Biochemist: The target is a bacterial protein annotated as an ArsC family transcriptional regulator, possibly just one domain of it. The site is a patch of loops and helices rich in lysine, arginine, asparagine and threonine.

Target: MSISVYGIKNCNTMKKAFDWLAAKGLSYDFHDYKKAGISDEKIAEWMEQVEPAKLINNRGTTFRKFSDEMKANFKDAAVAKEMMLENQSVIKRPIIEKDGKVVVMGFDDEEYSKVFA

Starting minibinder: MSKVEKVFEALLDILKSKYGYTDKEVEEYAEEFKEEFLSAKNREDQADFIKNALGMEEYEENKINEKDLEKIKEKYGDEAYEVFKELVEAYQ

Here is the predicted structure of the unmutated complex.
């Protein structure tokens, strides 16, 4: 079983995810996409598995910094991809892959319990 | 208005006063996110919402100061002030 965690290290939701995985004795690789960036290819892989808009954090100040046109059209795949490449802080966190597939986004104890049972 | 609703309204006020949201933008924000916030399971989830909304974990400059909290206290009272303060300060 291979677990990859993508996100921003200094975040309460990330801490909850890390603590949960550690408490279950689960090993994972962590990719800090704010520090290391995220590739066009990885975003495209996510968008094949998840509706593009679900990858976007549209509730925060990063989202507001985009143009009105981009914000109005963020549900379109091409726009969502451009937003994530332009500013990685707009990507929802964490995104967790299990055996190469996206299984959860964000943190929810019940959802994690079902996915990693 | 419940204290949790007052906290959400205080968030909208801060978005307008500190981050330049227009009246239309905060109306749209509330339509999309108010029920999510009010449905949060606990204070920790409420704090995650507020911090995410304000970009506090992405940007050092997006801190909430005592002047901001005093405005909340004046408009929404002591309970909303104390809850908002808890959400931005205690859940690290």
């Amino acid at each position: 079983m291979s677990i990859s965690v993508y996100g921003i290290k200094n975040c309460n939701t990330m801490k909850k995810a890390f603590d949960w995985l550690a408490a279950k004795g689960l090993s994972y690789d962590f990719h800090d996409y704010k520090k290391a960036g995220i590739s066009d290819e990885k975003i495209a892989e996510w968008m094949e598995q998840v509706e593009p808009a679900k990858l976007i954090n549209n509730r925060g100040t990063t989202f507001r910094k985009f143009s009105d046109e981009m914000k109005a059209n963020f549900k379109d795949a091409a726009v969502a991809k451009e937003m994530m490449l332009e500013n990685q802080s707009v990507i929802k966190r964490p995104i967790i892959e299990k055996d190469g597939k996206v299984v959860v986004m964000g943190f929810d104890d019940e959802e994690y319990s079902k996915v990693f049972a | 208005m419940s204290k949790v609703e007052k906290v959400f309204e205080a968030l909208l006020d801060i978005l307008k006063s500190k981050y330049g949201y227009t009246d239309k933008e905060v109306e749209e924000y509330a339509e999309e996110f108010k029920e999510e916030f009010l449905s949060a399971k606990n204070r920790e989830d409420q704090a995650d919402f507020i911090k995410n909304a304000l970009g506090m974990e992405e940007y050092e400059e997006n801190k909430i100061n005592e002047k901001d909290l005093e405005k909340i206290k004046e408009k929404y009272g002591d309970e909303a002030y104390e809850v908002f303060k808890e959400l931005v300060e205690a859940y690290q």

Structural biologist: All structures and binding changes here are computed predictions, not measurements.

Biochemist: Would swapping E25L, E44A and E57Q into the binder make a stronger or weaker candidate?

Structural biologist: Weaker, by prediction, so the starting design remains the parent. Its E25 pairs with target R64 and K71, E44 rests against K16, and loop residue E57 pairs with R93. The candidate cannot be placed reliably; losing acids opposite a basic surface may be why.

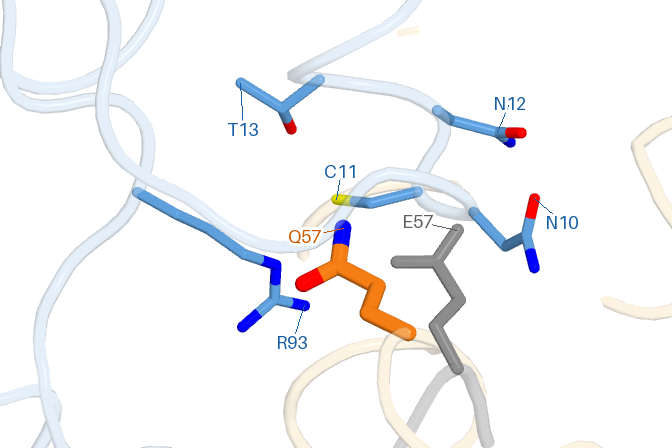
Binder swap E57Q overlaid on the parent's pose near target C11, N12 and R93, with the old side chain gray, the new orange and target residues blue. Only one of the repeated predictions is pictured each time, with dashes for its possible hydrogen bonds; some don't hold up in repeat predictions, and the text doesn't count them.

Biochemist: Would you expect A53L to destabilise the complex?

Structural biologist: Yes, that is the prediction. A53, in binder helix 3, makes a backbone hydrogen bond with target T61. Leucine may crowd that close approach, though its pose is too uncertain to tell.

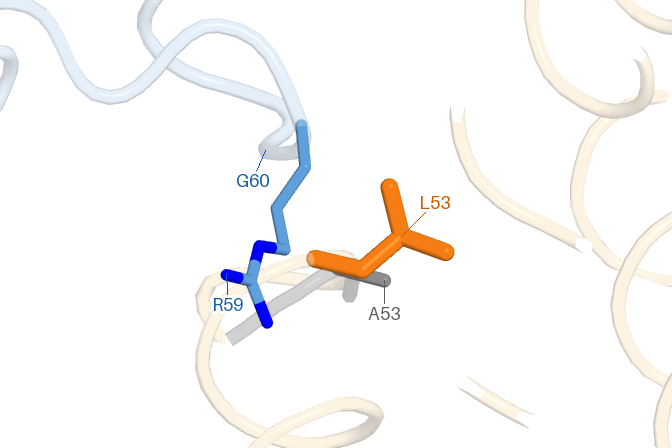
A53L overlaid on the parent's pose, beside target R59 and G60.

Biochemist: With E36I, A53I and E57M, would binding remain the same?

Structural biologist: No, predicted binding falls sharply, and no dependable pose emerges. The swaps enlarge A53 and remove the acids that pair with target R59 and R93, so blame cannot be assigned.

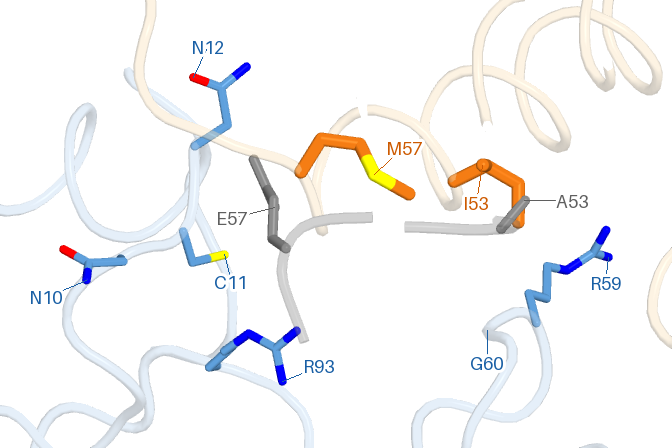
E57M and A53I with target C11, R59, G60 and R93.

Biochemist: Stronger or weaker with D45K, G55E and E79Y?

Structural biologist: Much stronger, the model suggests, and this becomes the parent. Binder position 45 trades a salt bridge to target K16 for one to D108. In the loop, G55 only grazed target T61, whereas E55 lies against G60 and hydrogen-bonds to the T61 and T62 backbone and the T62 side chain. Carboxylates suit such donors well. Position 79 makes no lasting contact either way, and no swap can take sole credit.

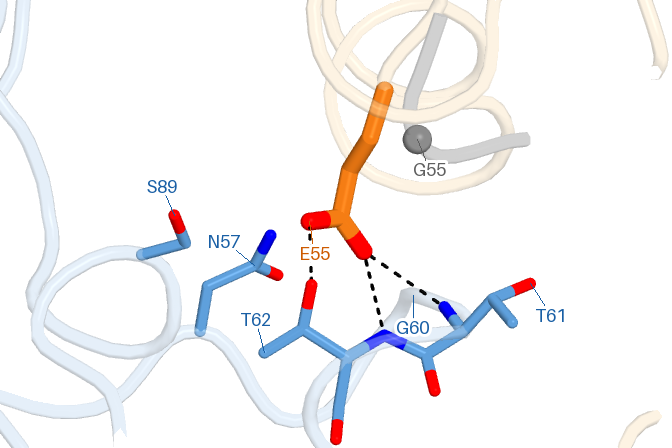
G55E with target G60, T61 and T62.

Biochemist: Would E58D destabilise the complex?

Structural biologist: Yes, severely, in the prediction. The binder's E58 pairs with target K34 and hydrogen-bonds to S89; D58 pairs with R93 instead. The charge is unchanged, so glutamate's extra reach probably matters.

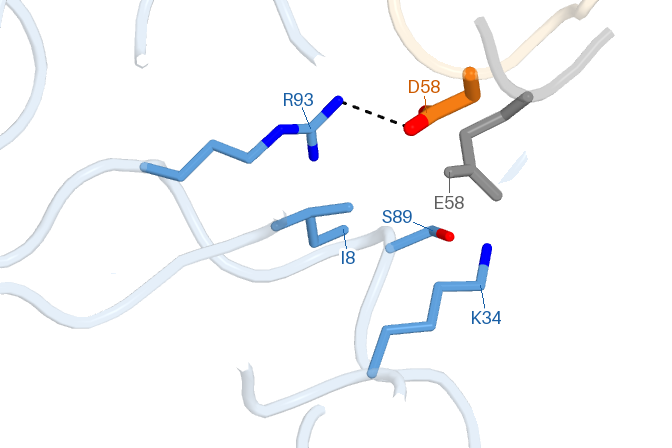
E58D with target K34, S89 and R93.

Biochemist: Would binding hold steady with K45E, E58A and Y59W?

Structural biologist: No, it is expected to drop steeply. E45 loses the bridge to target D108, A58 loses K34 and S89, and W59 lacks the tyrosine's hydrogen bonds to T62. The binder shifts, leaving both new loop residues just brushing the region around target C11.

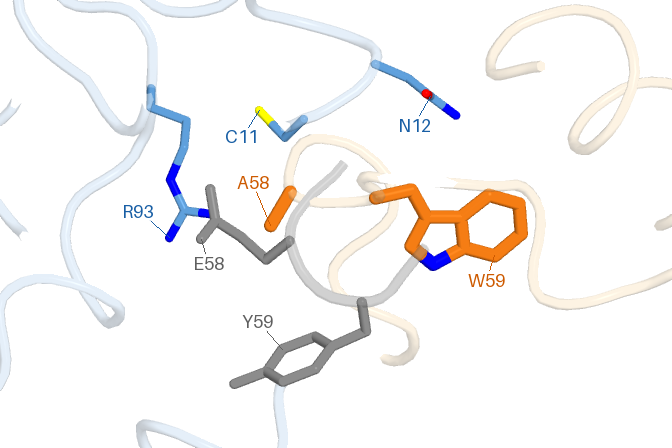
Y59W and E58A near target C11, N12 and R93, with the parent overlaid on the new pose.

Biochemist: Is A53Q a stronger or weaker candidate?

Structural biologist: Far weaker, as modelled, and its placement is uncertain. The parent's alanine skims target R59, G60 and T61. Polar glutamine fails to help, as did greasy leucine, which hints that size is the trouble.

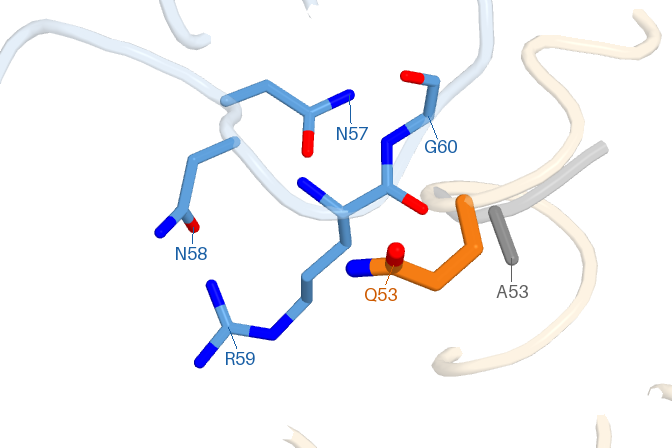
A53Q overlaid on the parent's pose, near target N58, R59 and G60.

Biochemist: Would F33Y, E35D and E55G destabilise the complex?

Structural biologist: Yes, they likely would. The binder adopts another pose: position 33 leaves target N58 and R59 for N10, and G55 gives up the hydrogen bonds to T61 and T62. Position 35 has no stable contact in either form. This fits an anchoring role for E55 without isolating it.

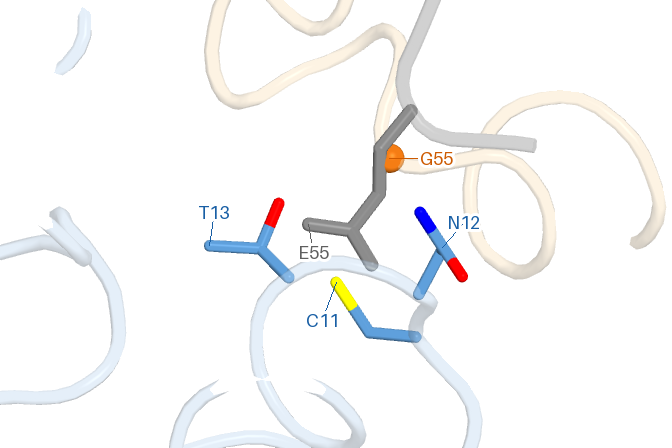
E55G near target C11, N12 and T13, with the parent overlaid on the new pose.

Biochemist: Would E32W, E36R and E58M leave binding unchanged?

Structural biologist: No, computed binding is far lower, with no trustworthy pose. E32 only grazes target N58, but E36 and E58 pair with R59 and K34. Both of those acids go, and arginine at 36 could repel R59.

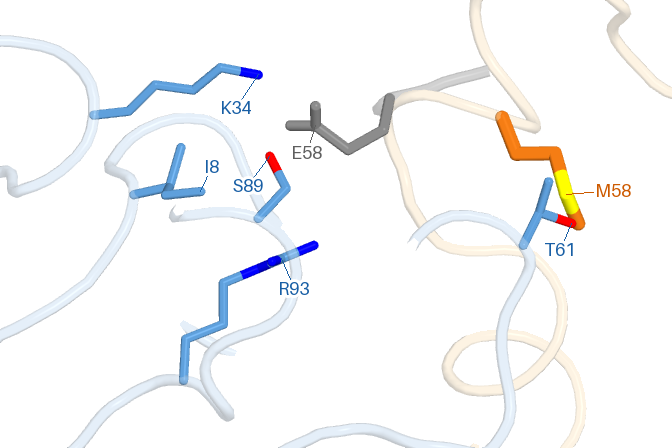
E58M overlaid on the parent's pose, near target K34, S89 and R93.

Biochemist: Stronger or weaker with N52D?

Structural biologist: Stronger, by prediction, so it is the new parent. In binder helix 3, N52 lies against target R59 and hydrogen-bonds through its backbone to N57. D52 keeps both, nestles against N57 and adds a salt bridge to R59. Adding charge with almost no change of shape plausibly explains the gain.

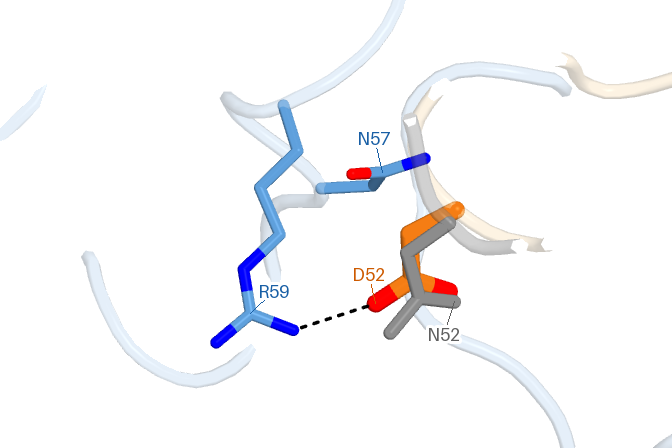
N52D with target N57 and R59.

Biochemist: Would D48E, D52S and Y59W destabilise the complex?

Structural biologist: Yes, greatly, according to the model. S52 still touches target R59 but cannot form the salt bridge, and W59 loses its hold on T61 and T62. Position 48 is peripheral before and after, so the other swaps are the likelier causes.

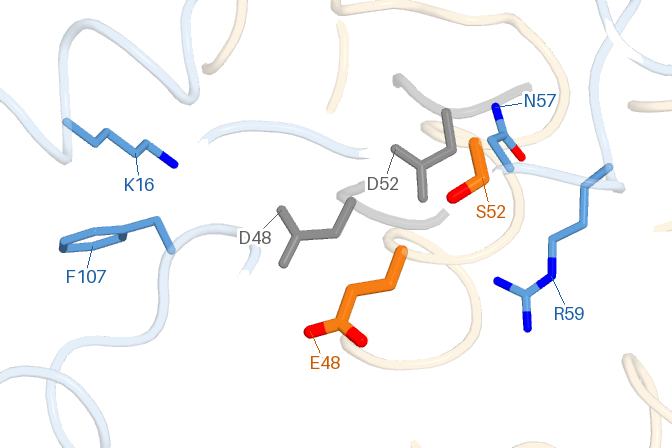
D52S and D48E with target K16, N57, R59 and F107.

Biochemist: Would binding stay the same with E32F, E36D and D52E?

Structural biologist: No, a large decrease is predicted. F32 forfeits the salt bridge that E32 makes to target R64 in this parent. D36 and E52 both still pair with R59, although E52 sits less snugly against N57. Keeping those charges is not enough here, but the cause could lie with any of the swaps.

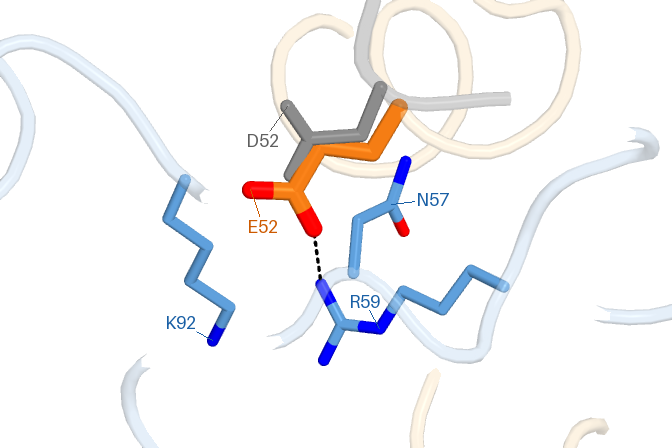
D52E with target N57 and R59.

Biochemist: Does E57Y make a stronger or weaker candidate?

Structural biologist: Much weaker, the prediction says. The binder's E57 lies against target N10 and C11 and pairs with R93. Tyrosine touches C11 and R93 and hydrogen-bonds to N57, but that apparently cannot replace the charge pair.

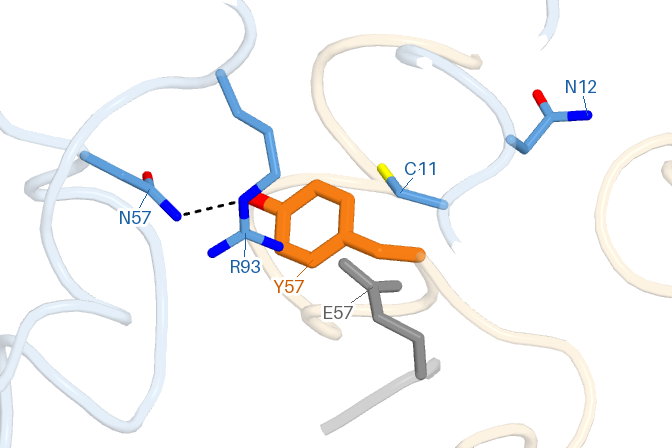
E57Y with target C11, N57 and R93, with the parent overlaid on the new pose.

Biochemist: Would D52V destabilise the complex?

Structural biologist: Yes, the modelled loss is large. Valine still meets target R59, but the salt bridge and the contacts with N57 disappear. This polar spot seems poorly suited to a branched hydrophobic residue.

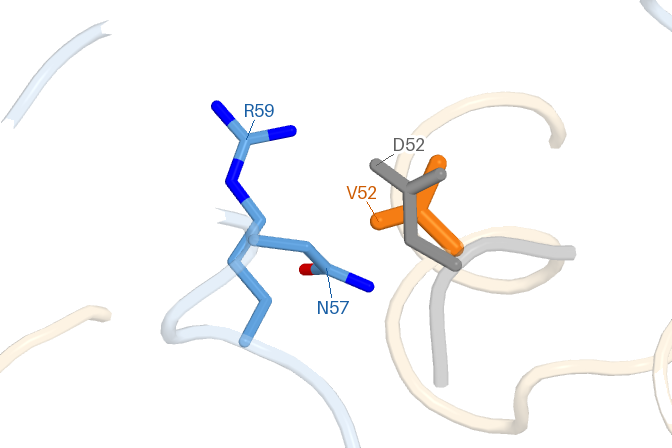
D52V with target N57 and R59.

Biochemist: Would binding remain the same with E36Y, K51Y and A53I?

Structural biologist: No, it is predicted to fall a long way. Y36 leans on target R59 without the salt bridge. Y51 stays in contact with N12 and removes a positive charge near K16, while I53 touches R59 and hydrogen-bonds to T61 through its backbone. So a larger residue can fit at 53, but the binder's D52 loses its close fit against N57 and R59. Disturbance around R59 may outweigh the new contacts.

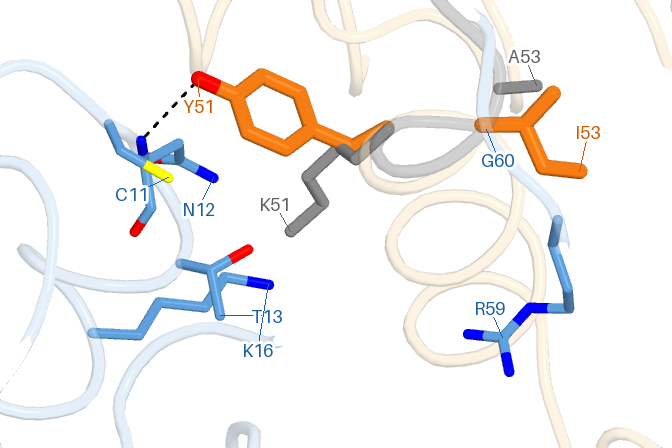
K51Y and A53I with target N12, K16, R59 and G60.

Biochemist: Stronger or weaker with V4K, A47L and M56P?

Structural biologist: Stronger, as computed, and all are kept. None of these positions makes lasting target contact before or after, though the binder's Y91 now settles against target N12. Proline might stiffen the binding loop, but the contacts do not really explain the gain.

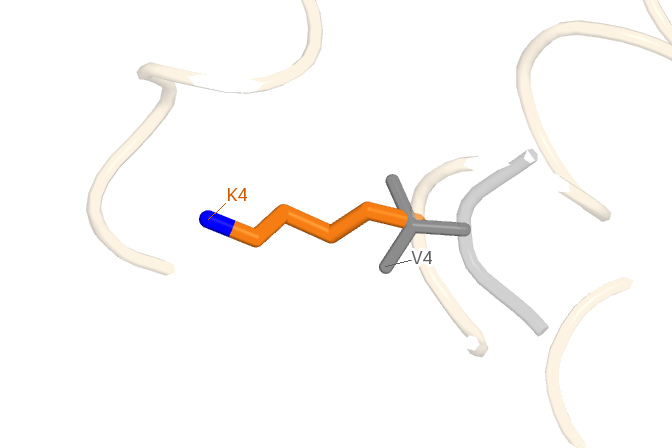
V4K, with no target residue near enough to be drawn.

Biochemist: Which design comes out best overall?

Structural biologist: That one, carrying V4K, D45K, A47L, N52D, G55E, M56P and E79Y. It has a confidently modelled interface and is predicted to bind far better than the start.

Its sequence: MSKKEKVFEALLDILKSKYGYTDKEVEEYAEEFKEEFLSAKNREKQLDFIKDALEPEEYEENKINEKDLEKIKEKYGDYAYEVFKELVEAYQ

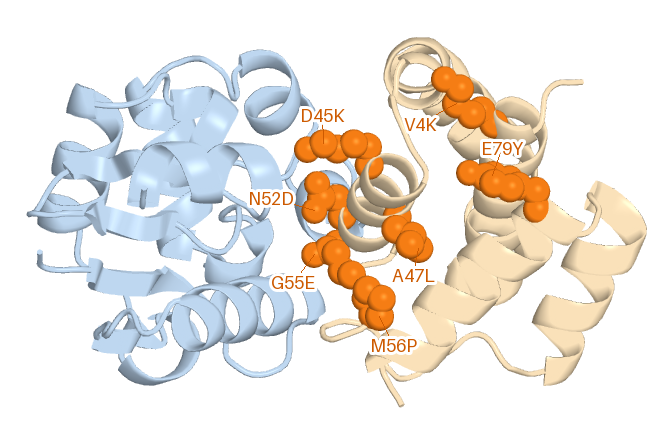
The final complex, with the target pale blue, the binder pale orange and side chains that differ from the start as orange spheres.

Biochemist: What does this target want from a binder?

Structural biologist: The predictions favor well-placed acids facing its basic residues. Single swaps make the clearest case for aspartate at binder position 52 opposite target R59, glutamate at 57 for R93, and glutamate at 58 to reach K34 and S89. They also favor keeping alanine at 53.

With less direct support, binder E36 and the rings of Y29, F33 and F49 surround target R59, while E55 and Y59 hydrogen-bond around T61 and T62. Binder E32 and E44 pair with target R64 and K16, and a lysine at 45 complements the acidic D108.

The changes to avoid, on these predictions, are replacing the interface acids with hydrophobic residues, shortening E58 and enlarging A53. Tryptophan at 59 also looks unpromising, though it appears only alongside other swaps.